# Side-chain substitutions in a helical minibinder against a TIGR02449 family protein

The target was a bacterial TIGR02449 family protein, or possibly one domain of it, with the sequence: MDKQPDKSGSHQAFEILEEQIVSLIETCAYLKEENRLLRAQQERLQEERAALMEKNQTARSRVGAIITRLKSLEANT

The starting design was a minibinder of 82 residues: PTLAQVRQDQANNRARHKTVLDGIDTLTRLLNALLAIDGPSDQQRKDIKALREIISQLRGISGELAQIQKELDSLAARVAAK

Structure prediction before any mutation:
């Protein structure tokens, strides 16, 4: 007559472990997706910064051309 | 981008904007002096026209730098919130 709960206890412990493994896998998938989204956002912010720096450099070039015109005007007076 | 990079960009843009504003002020004072001349020569009229055009161009550039500043301030706030 075997009343050993060892199979029941081992079966329950194995089921709890499986649930924890599945939960861990799902957490890893969520973190990977969150990392991907954060990287995409960082790339968009870098692109915005680059566009603003290009506009700033264009403005600098236009000021440079104006200074050259002013120096020519001064020399003719 | 890092917050330090955007802060440097903000400072650079503010310095360029100040230079442009100071230039507008200086050239406007020169223009006003030329406009006070009674009976200006042909050369003085040419200089007045050129100076008006240059001041107009600098005002346009000033507006662009102000808009860039607004966008950099917004970018800095978003980077700081991360």
């Amino acid at each position: 007559m075997d009343k050993q709960p060892d199979k029941s206890g081992s079966h329950q412990a194995f089921e709890i472990l499986e649930e924890q493994i599945v939960s861990l896998i799902e957490t890893c998938a969520y973190l990977k997706e969150e990392n991907r989204l954060l990287r995409a956002q960082q790339e968009r912010l870098q692109e915005e910064r680059a566009a603003l720096m290009e506009k700033n450099q264009t403005a600098r070039s236009r000021v440079g051309a104006i200074i050259t015109r002013l120096k020519s005007l001064e020399a003719n007076t | 981008p890092t917050l330090a990079q955007v802060r440097q960009d903000q400072a650079n843009n503010r310095a360029r904007h100040k230079t442009v504003l100071d230039g507008i002020d200086t050239l406007t004072r020169l223009l006003n002096a030329l406009l006070a001349i009674d009976g200006p020569s042909d050369q003085q009229r040419k200089d007045i026209k050129a100076l008006r055009e240059i001041i107009s161009q600098l005002r346009g550039i000033s507006g662009e730098l102000a808009q860039i500043q607004k966008e950099l301030d917004s970018l800095a706030a978003r980077v700081a919130a991360k």

The site ran along a helical stretch of the target, where Leu45, Leu52, Met53, Ala59, Val63, Ile66 and Leu70 formed a nonpolar stripe bordered by Glu48, Arg49, Lys55, Asn56, Arg60, Arg62 and Arg69. The binder laid two helices against it, the first supplying largely polar contacts and the second a row of leucines and isoleucines flanked by salt bridges. All structures, and all judgments of whether binding rose, fell or held, were computed rather than measured. Each design was made from, and compared with, the best so far, termed the incumbent.

1. The first design combined R16H and K82Q. In the binder's first helix, Arg16 had hydrogen-bonded to target Asn56 and lain against target Arg60, while the terminal Lys82 had rested on target Leu45. Predicted affinity went up, and the design became the incumbent. His16 packed against target Ala59 and Arg60, and Gln82 only grazed the target. Relief of repulsion between the two arginines was a plausible cause, although neither substitution was tested alone.

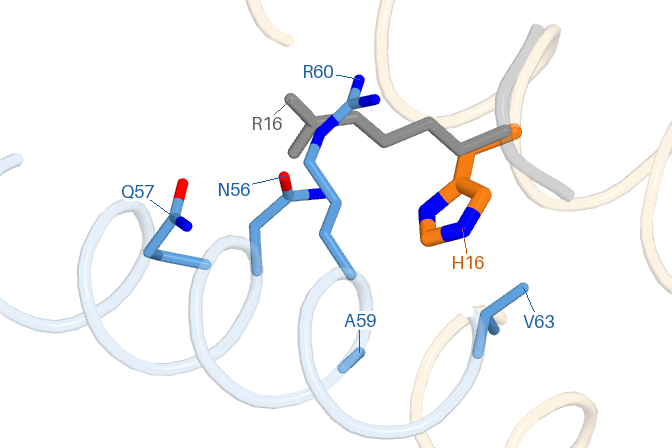
R16H beside target Asn56, Ala59 and Arg60, with the old side chain in gray, the new one in orange and target residues in blue. In every panel, a dashed line is a polar contact in that particular model; some don't hold up in repeat predictions, and the text doesn't count them.

2. E71F and R78E altered the binder's second helix, where Glu71 had lain against target Leu52 and Arg78 had formed a salt bridge with target Glu48. Following these substitutions, the target was predicted to be bound far worse than by the incumbent. The binder could not be placed with confidence. Charge reversal opposite target Glu48 may have turned attraction into repulsion, but the bulky Phe71 could also have contributed.

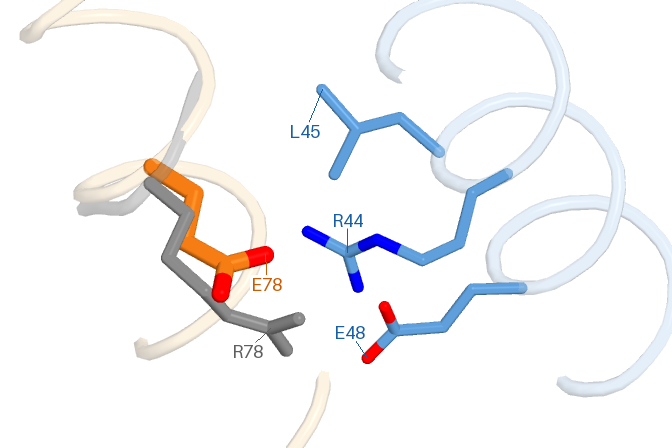
R78E with target Arg44, Leu45 and Glu48.

3. D9S was paired with Q82G. Binder Asp9 had formed a salt bridge with target Arg49 and touched target Met53, whereas Gln82 had made only marginal contact. The variant's modelled grip on the target was looser than before. Ser9 kept a hydrogen bond to target Arg49, and Gly82 had no stable partner. Trading a charge pair for a neutral hydrogen bond seemed the likelier cost, though the two changes were not separated.

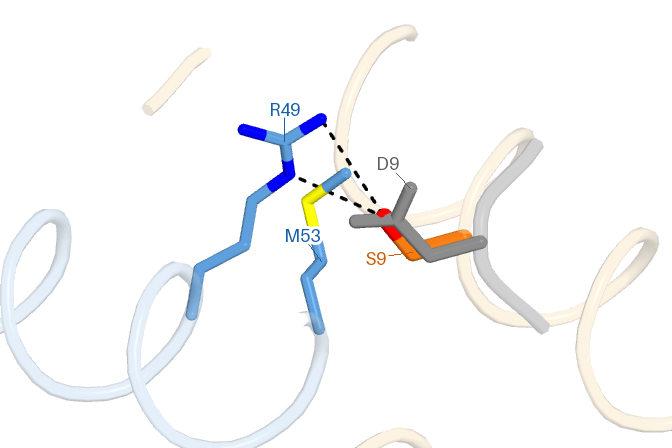
D9S with target Arg49 and Met53.

4. I61Q changed a residue in the middle of the binder's second helix that had packed against target Arg62 and Val63. The computed affinity went down. Gln61 reached the same residues, but the salt bridge from binder Glu64 to target Arg62 disappeared, while one formed between binder Glu71 and target Lys55. The longer, polar side chain may have fitted poorly and disturbed its neighbours.

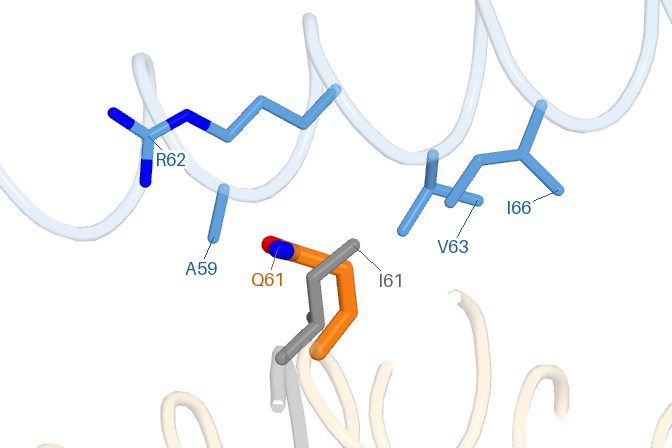
I61Q among target Ala59, Arg62, Val63 and Ile66.

5. I61V and L72F replaced binder Ile61, which had met target Arg62 and Val63, and binder Leu72, which had met target Leu52. With both in place, the target was expected to be bound about as well as by the incumbent, which was retained. Val61 touched only target Arg62, and Phe72 stayed on target Leu52. Both positions remained nonpolar, which probably preserved enough packing.

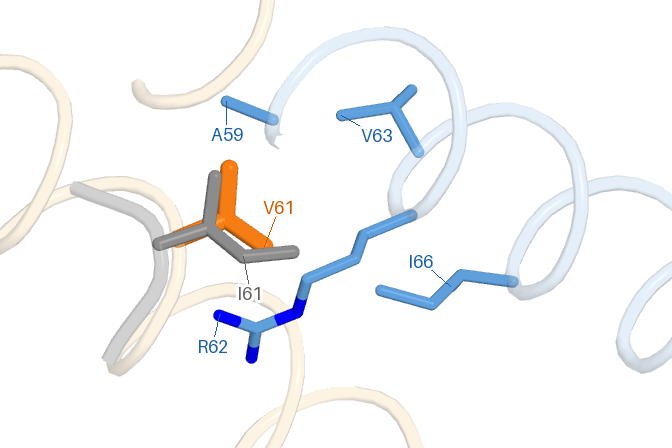
I61V with target Ala59, Arg62, Val63 and Ile66.

6. I61V was next combined with D47G. Binder Asp47 had leaned on target Leu73, and Ile61 on target Arg62 and Val63. This variant's predicted grip was neither appreciably tighter nor looser, and the incumbent stood. Val61 kept both partners, Gly47 scarcely reached target Leu73, and binder Ala50 now contacted that leucine, perhaps compensating for the missing side chain.

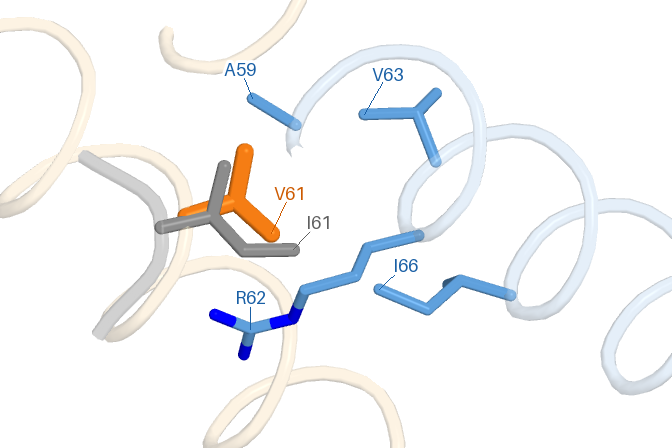
I61V facing target Arg62 and Val63, with Ala59 and Ile66 of the target also drawn.

7. I68S replaced a binder isoleucine that had lain across target Lys55 and Asn56. Predicted affinity fell. Ser68 made no persistent contact, suggesting that it was too short to reach. Even polar residues such as lysine offer a hydrocarbon stem against which a larger nonpolar side chain can pack.

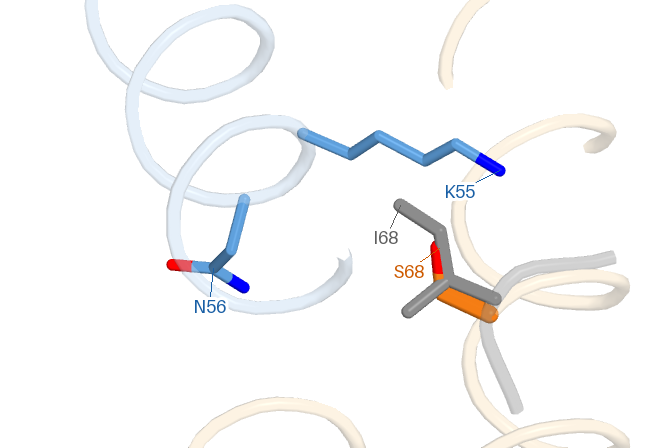
I68S opposite target Lys55 and Asn56.

8. I54N was introduced with Q82K. Binder Ile54 had packed against target Arg69 and Leu70, and Gln82 had brushed target Gln41, Gln42 and Leu45. After these substitutions, the target was predicted to be bound less well than by the incumbent. Asn54 touched target Ile66 and Leu70 and hydrogen-bonded to target Arg69, which lost its salt bridge to binder Glu53; Lys82 remained peripheral. The new hydrogen bond may not have repaid the cost of placing an amide on the nonpolar stripe, although an effect of Lys82 could not be excluded.

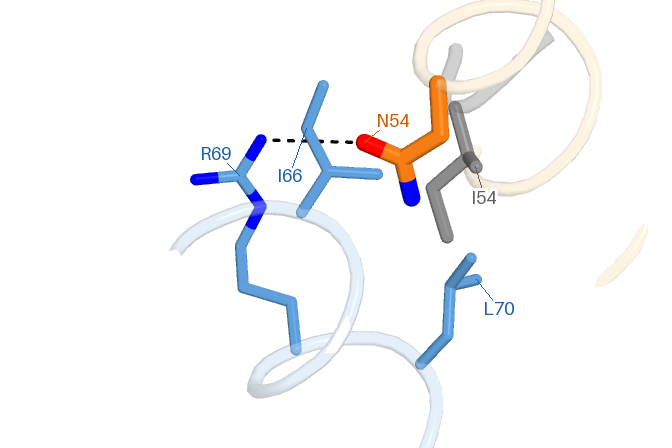
I54N with target Ile66, Arg69 and Leu70.

9. P1K and L72M changed the binder's first residue, which had nestled against target Leu45, Gln46 and Arg49, and the leucine facing target Leu52. The variant's computed grip was far looser than before. No reliable pose emerged, so contacts could not explain the loss. A lysine near target Arg49 might have been repelled, but the share due to Met72 was unknown.

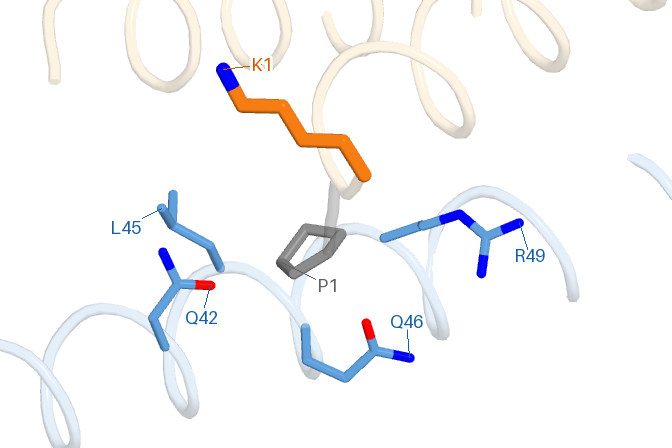
P1K, with the variant laid onto the earlier design's pose, beside target Leu45, Gln46 and Arg49.

10. L27V and R78V replaced binder Leu27, which had touched target Leu70, and binder Arg78, the salt-bridge partner of target Glu48. Predicted affinity was essentially flat, and the incumbent was kept. Val27 still reached target Leu70, Val78 settled on target Leu45, and binder Ala50 and Leu51 gained contact with target Leu73. The salt bridge thus appeared dispensable here, possibly because nonpolar packing offset its loss.

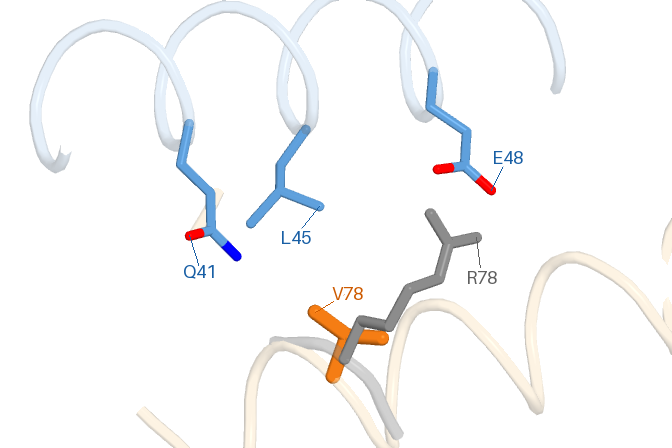
R78V with target Gln41, Leu45 and Glu48.

11. L27V was then paired with I61S, shortening the binder side chains that had met target Leu70 and target Arg62 and Val63, respectively. Following this pair, the target was predicted to be bound better than by the incumbent, and both substitutions were carried forward. Val27 stayed on target Leu70, while Ser61 only skimmed the target. Binder Val20, Thr26 and Leu51 gained contacts with target Val63, Leu70 and Leu73, respectively. A small residue at position 61 may have let the helices seat more closely elsewhere, though neither substitution was isolated.

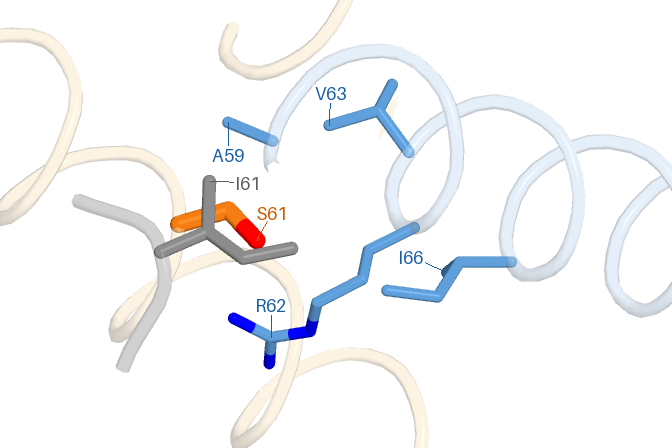
I61S among target Ala59, Arg62, Val63 and Ile66.

12. I54W put tryptophan in place of the binder isoleucine lying against target Arg69 and Leu70. The variant's modelled grip was much looser than before. The binder adopted a different pose, with Trp54 against target Ala59, Arg62 and Val63. The indole ring was presumably too large for the space the isoleucine had filled.

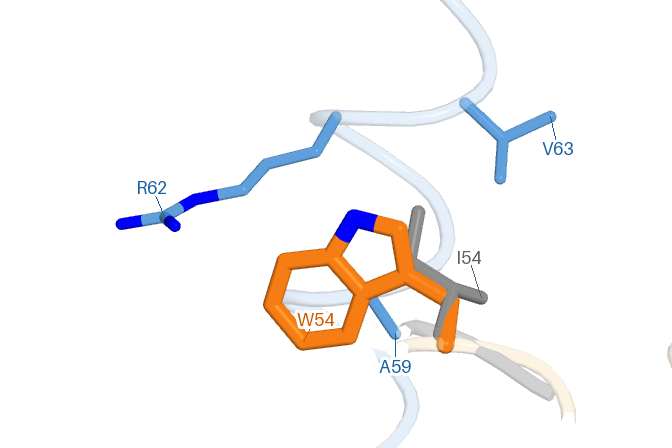
I54W, with the old binder laid onto the new pose, beside target Ala59, Arg62 and Val63.

13. P1Y and L75E altered two binder residues that had both rested on target Leu45 and Arg49, with Pro1 also touching target Gln46. The computed affinity declined. In a changed pose, Tyr1 met target Gln42 and Glu75 met target Leu38. A carboxylate would be a poor cover for target Leu45, but either substitution could have unseated this end of the interface.

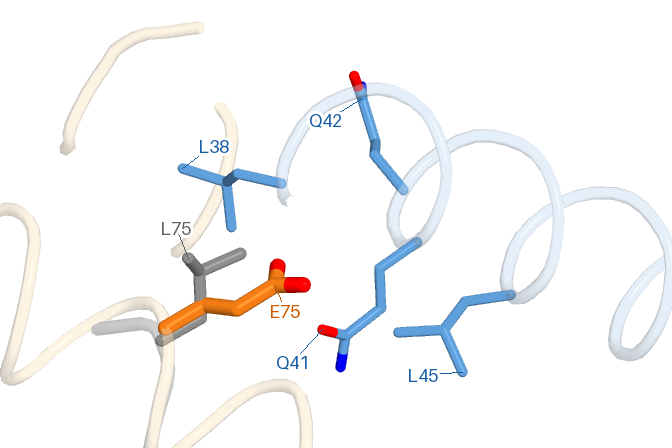
L75E, with the old binder laid onto the new pose, beside target Leu38, Gln42 and Leu45.

14. L34R was combined with Q57Y. Binder Leu34 had made no lasting contact with the target, whereas binder Gln57 had packed against target Ile66. With these substitutions, the target was expected to be bound far worse than by the incumbent. The pose changed, placing Tyr57 on target Lys55 and Ala59 and leaving Arg34 in slight contact with target Leu73, Glu74 and Thr77. Added bulk at position 57, or disturbance of the binder's own packing at position 34, might have been responsible.

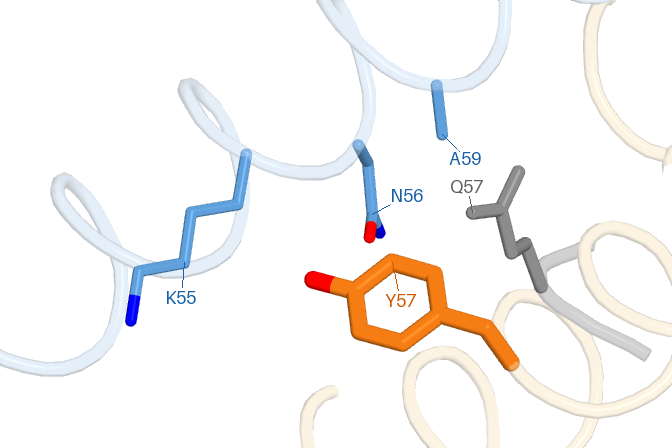
Q57Y, with the old binder laid onto the new pose, beside target Lys55, Asn56 and Ala59.

15. N13S and I54W replaced binder Asn13, which had hydrogen-bonded to target Asn56, and binder Ile54, the partner of target Arg69 and Leu70. The variant's predicted grip was far looser than before, and its placement on the target was uncertain. Because I54W alone had produced a large loss, the tryptophan was probably sufficient explanation, and little could be learned about Ser13.

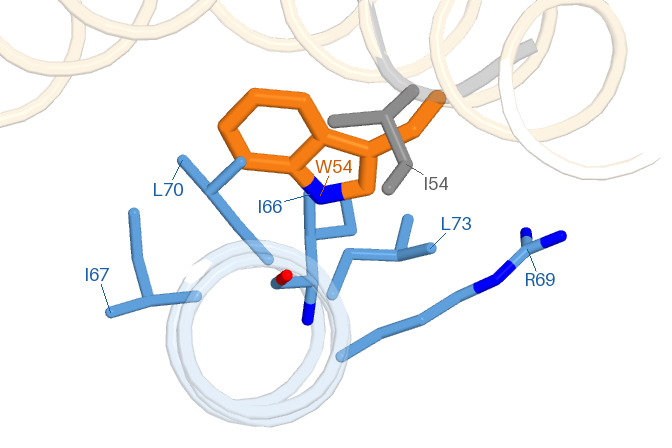
I54W, with the variant laid onto the earlier design's pose, beside target Ile66, Arg69 and Leu70.

16. S61T added a methyl group to the binder serine that had lightly touched target Arg62, Val63 and Ile66. Predicted affinity went down. Thr61 made similarly faint contact, with target Ala59, Arg62 and Val63, so the contacts offered no clear explanation. The result was compatible with a preference for a very small side chain, since valine and isoleucine had behaved alike and glutamine had fared worse than isoleucine.

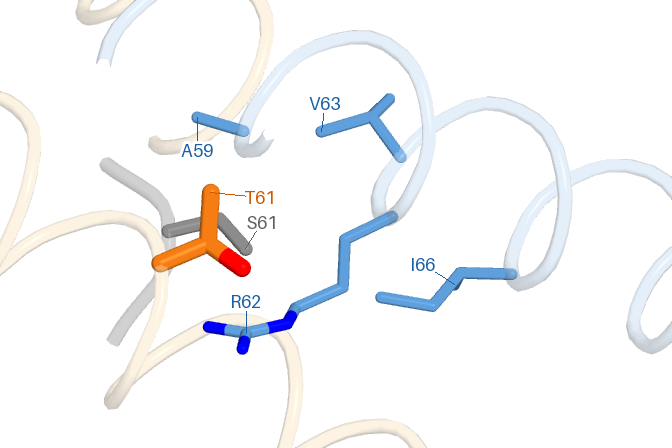
S61T with target Ala59, Arg62, Val63 and Ile66.

17. H16L returned to the binder's first helix, where His16 now lay against target Arg60 alone. Following H16L, the target was predicted to be bound better than by the incumbent, which this design replaced. Leu16 packed against target Val63 as well as Arg60. Binder Asn12 also gained a hydrogen bond to target Arg60, and binder Thr19 reached target Ile67. Leucine probably suited the site because it could span the arginine's hydrocarbon stem and the nonpolar stripe without carrying a charge.

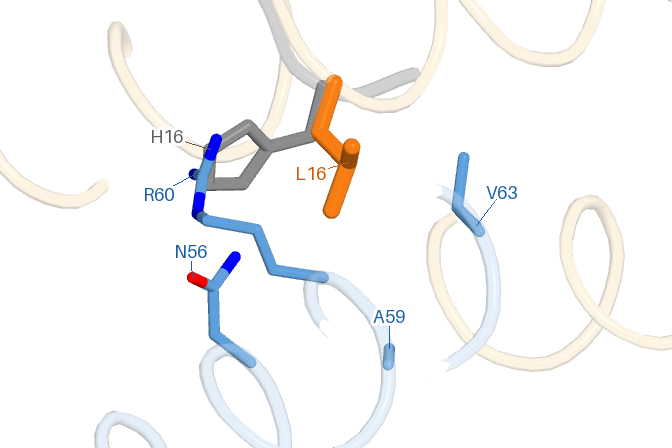
H16L with target Asn56, Ala59, Arg60 and Val63.

18. L65P changed a leucine in the binder's second helix that had only brushed target Asn56 and Ala59. The variant's computed grip was far looser than before. The binder took up another pose, with Pro65 on target Leu52. Proline lacks the backbone hydrogen-bond donor that a helix needs, so distortion of the helix was a likelier cause than the loss of such light contacts.

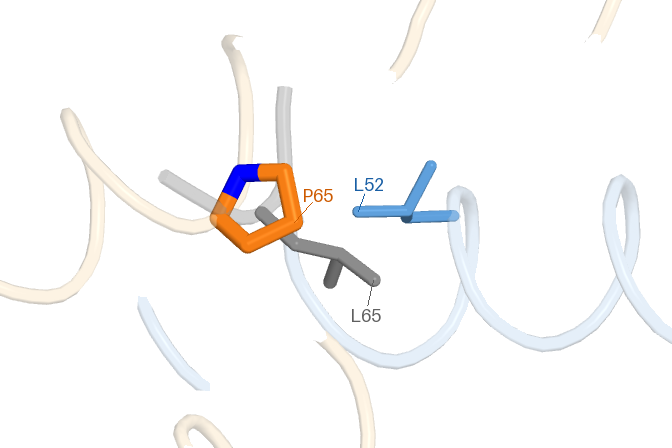
L65P, with the old binder laid onto the new pose, beside target Leu52.

19. R78K replaced the binder arginine that had touched target Leu45 and paired with target Glu48. Predicted affinity stayed roughly level, and the incumbent was retained. Lys78 kept both interactions, suggesting that either long, positive side chain could serve. Elsewhere, the changes included a new contact between binder Leu75 and target Glu48 and loss of the hydrogen bond from binder Asn12 to target Arg60.

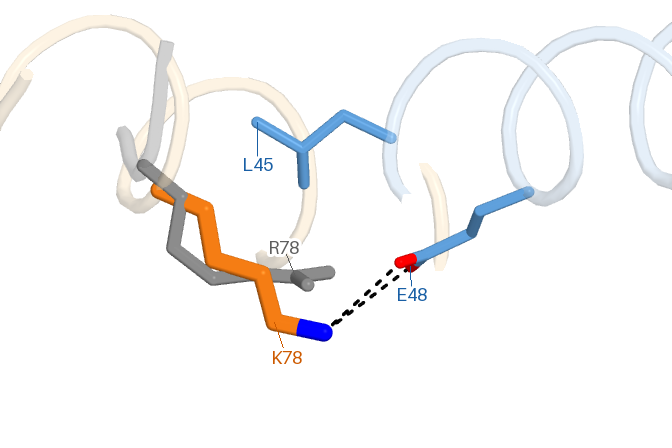
R78K with target Leu45 and Glu48.

Design 17 was the best overall. It differed from the start by R16L, L27V, I61S and K82Q, was predicted to bind far better, and had a confidently modelled interface.

Its sequence was: PTLAQVRQDQANNRALHKTVLDGIDTVTRLLNALLAIDGPSDQQRKDIKALREIISQLRGSSGELAQIQKELDSLAARVAAQ

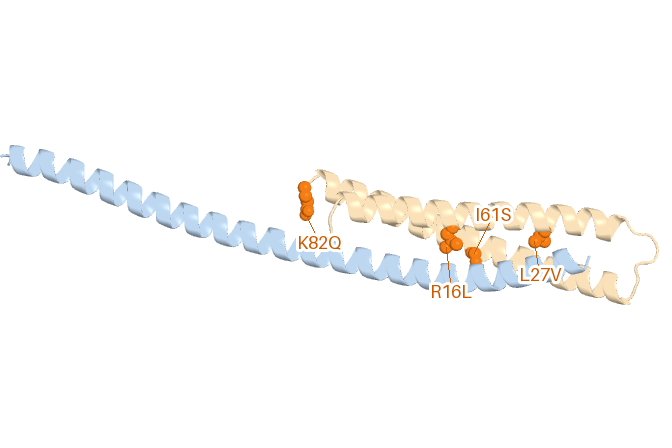
The whole final complex, with the target in pale blue, the binder in pale orange and the side chains that differ from the start as orange spheres.

Taken together, the predictions favored a binder that covered the target's nonpolar stripe from Leu45 to Leu73 with moderately sized aliphatic side chains. Binder Leu16, Ile54 and Ile68 had the most direct support from single substitutions, while Pro1, Val20, Val27, Leu51, Leu58, Leu72 and Leu75 extended the modelled packing. Leucine was preferred at binder position 16, opposite target Arg60 and Val63, and the small serine at position 61, at least alongside Val27. Along the edges, the favored design matched binder Asp9, Glu53 and Glu64 to target Arg49, Arg69 and Arg62, and hydrogen-bonded binder Asn12 and Asn13 to target Arg60 and Asn56. Binder position 78 was more permissive, accepting lysine or, together with L27V, valine.

The predictions disfavored tryptophan at binder position 54, glutamine or threonine at 61, proline at 65 and serine at 68. With less certainty, because the substitutions came in pairs, they also argued against placing like charges near target Glu48, Arg49 or Arg60, giving up the salt bridge of binder Asp9, or putting polar side chains at binder positions 54 and 75.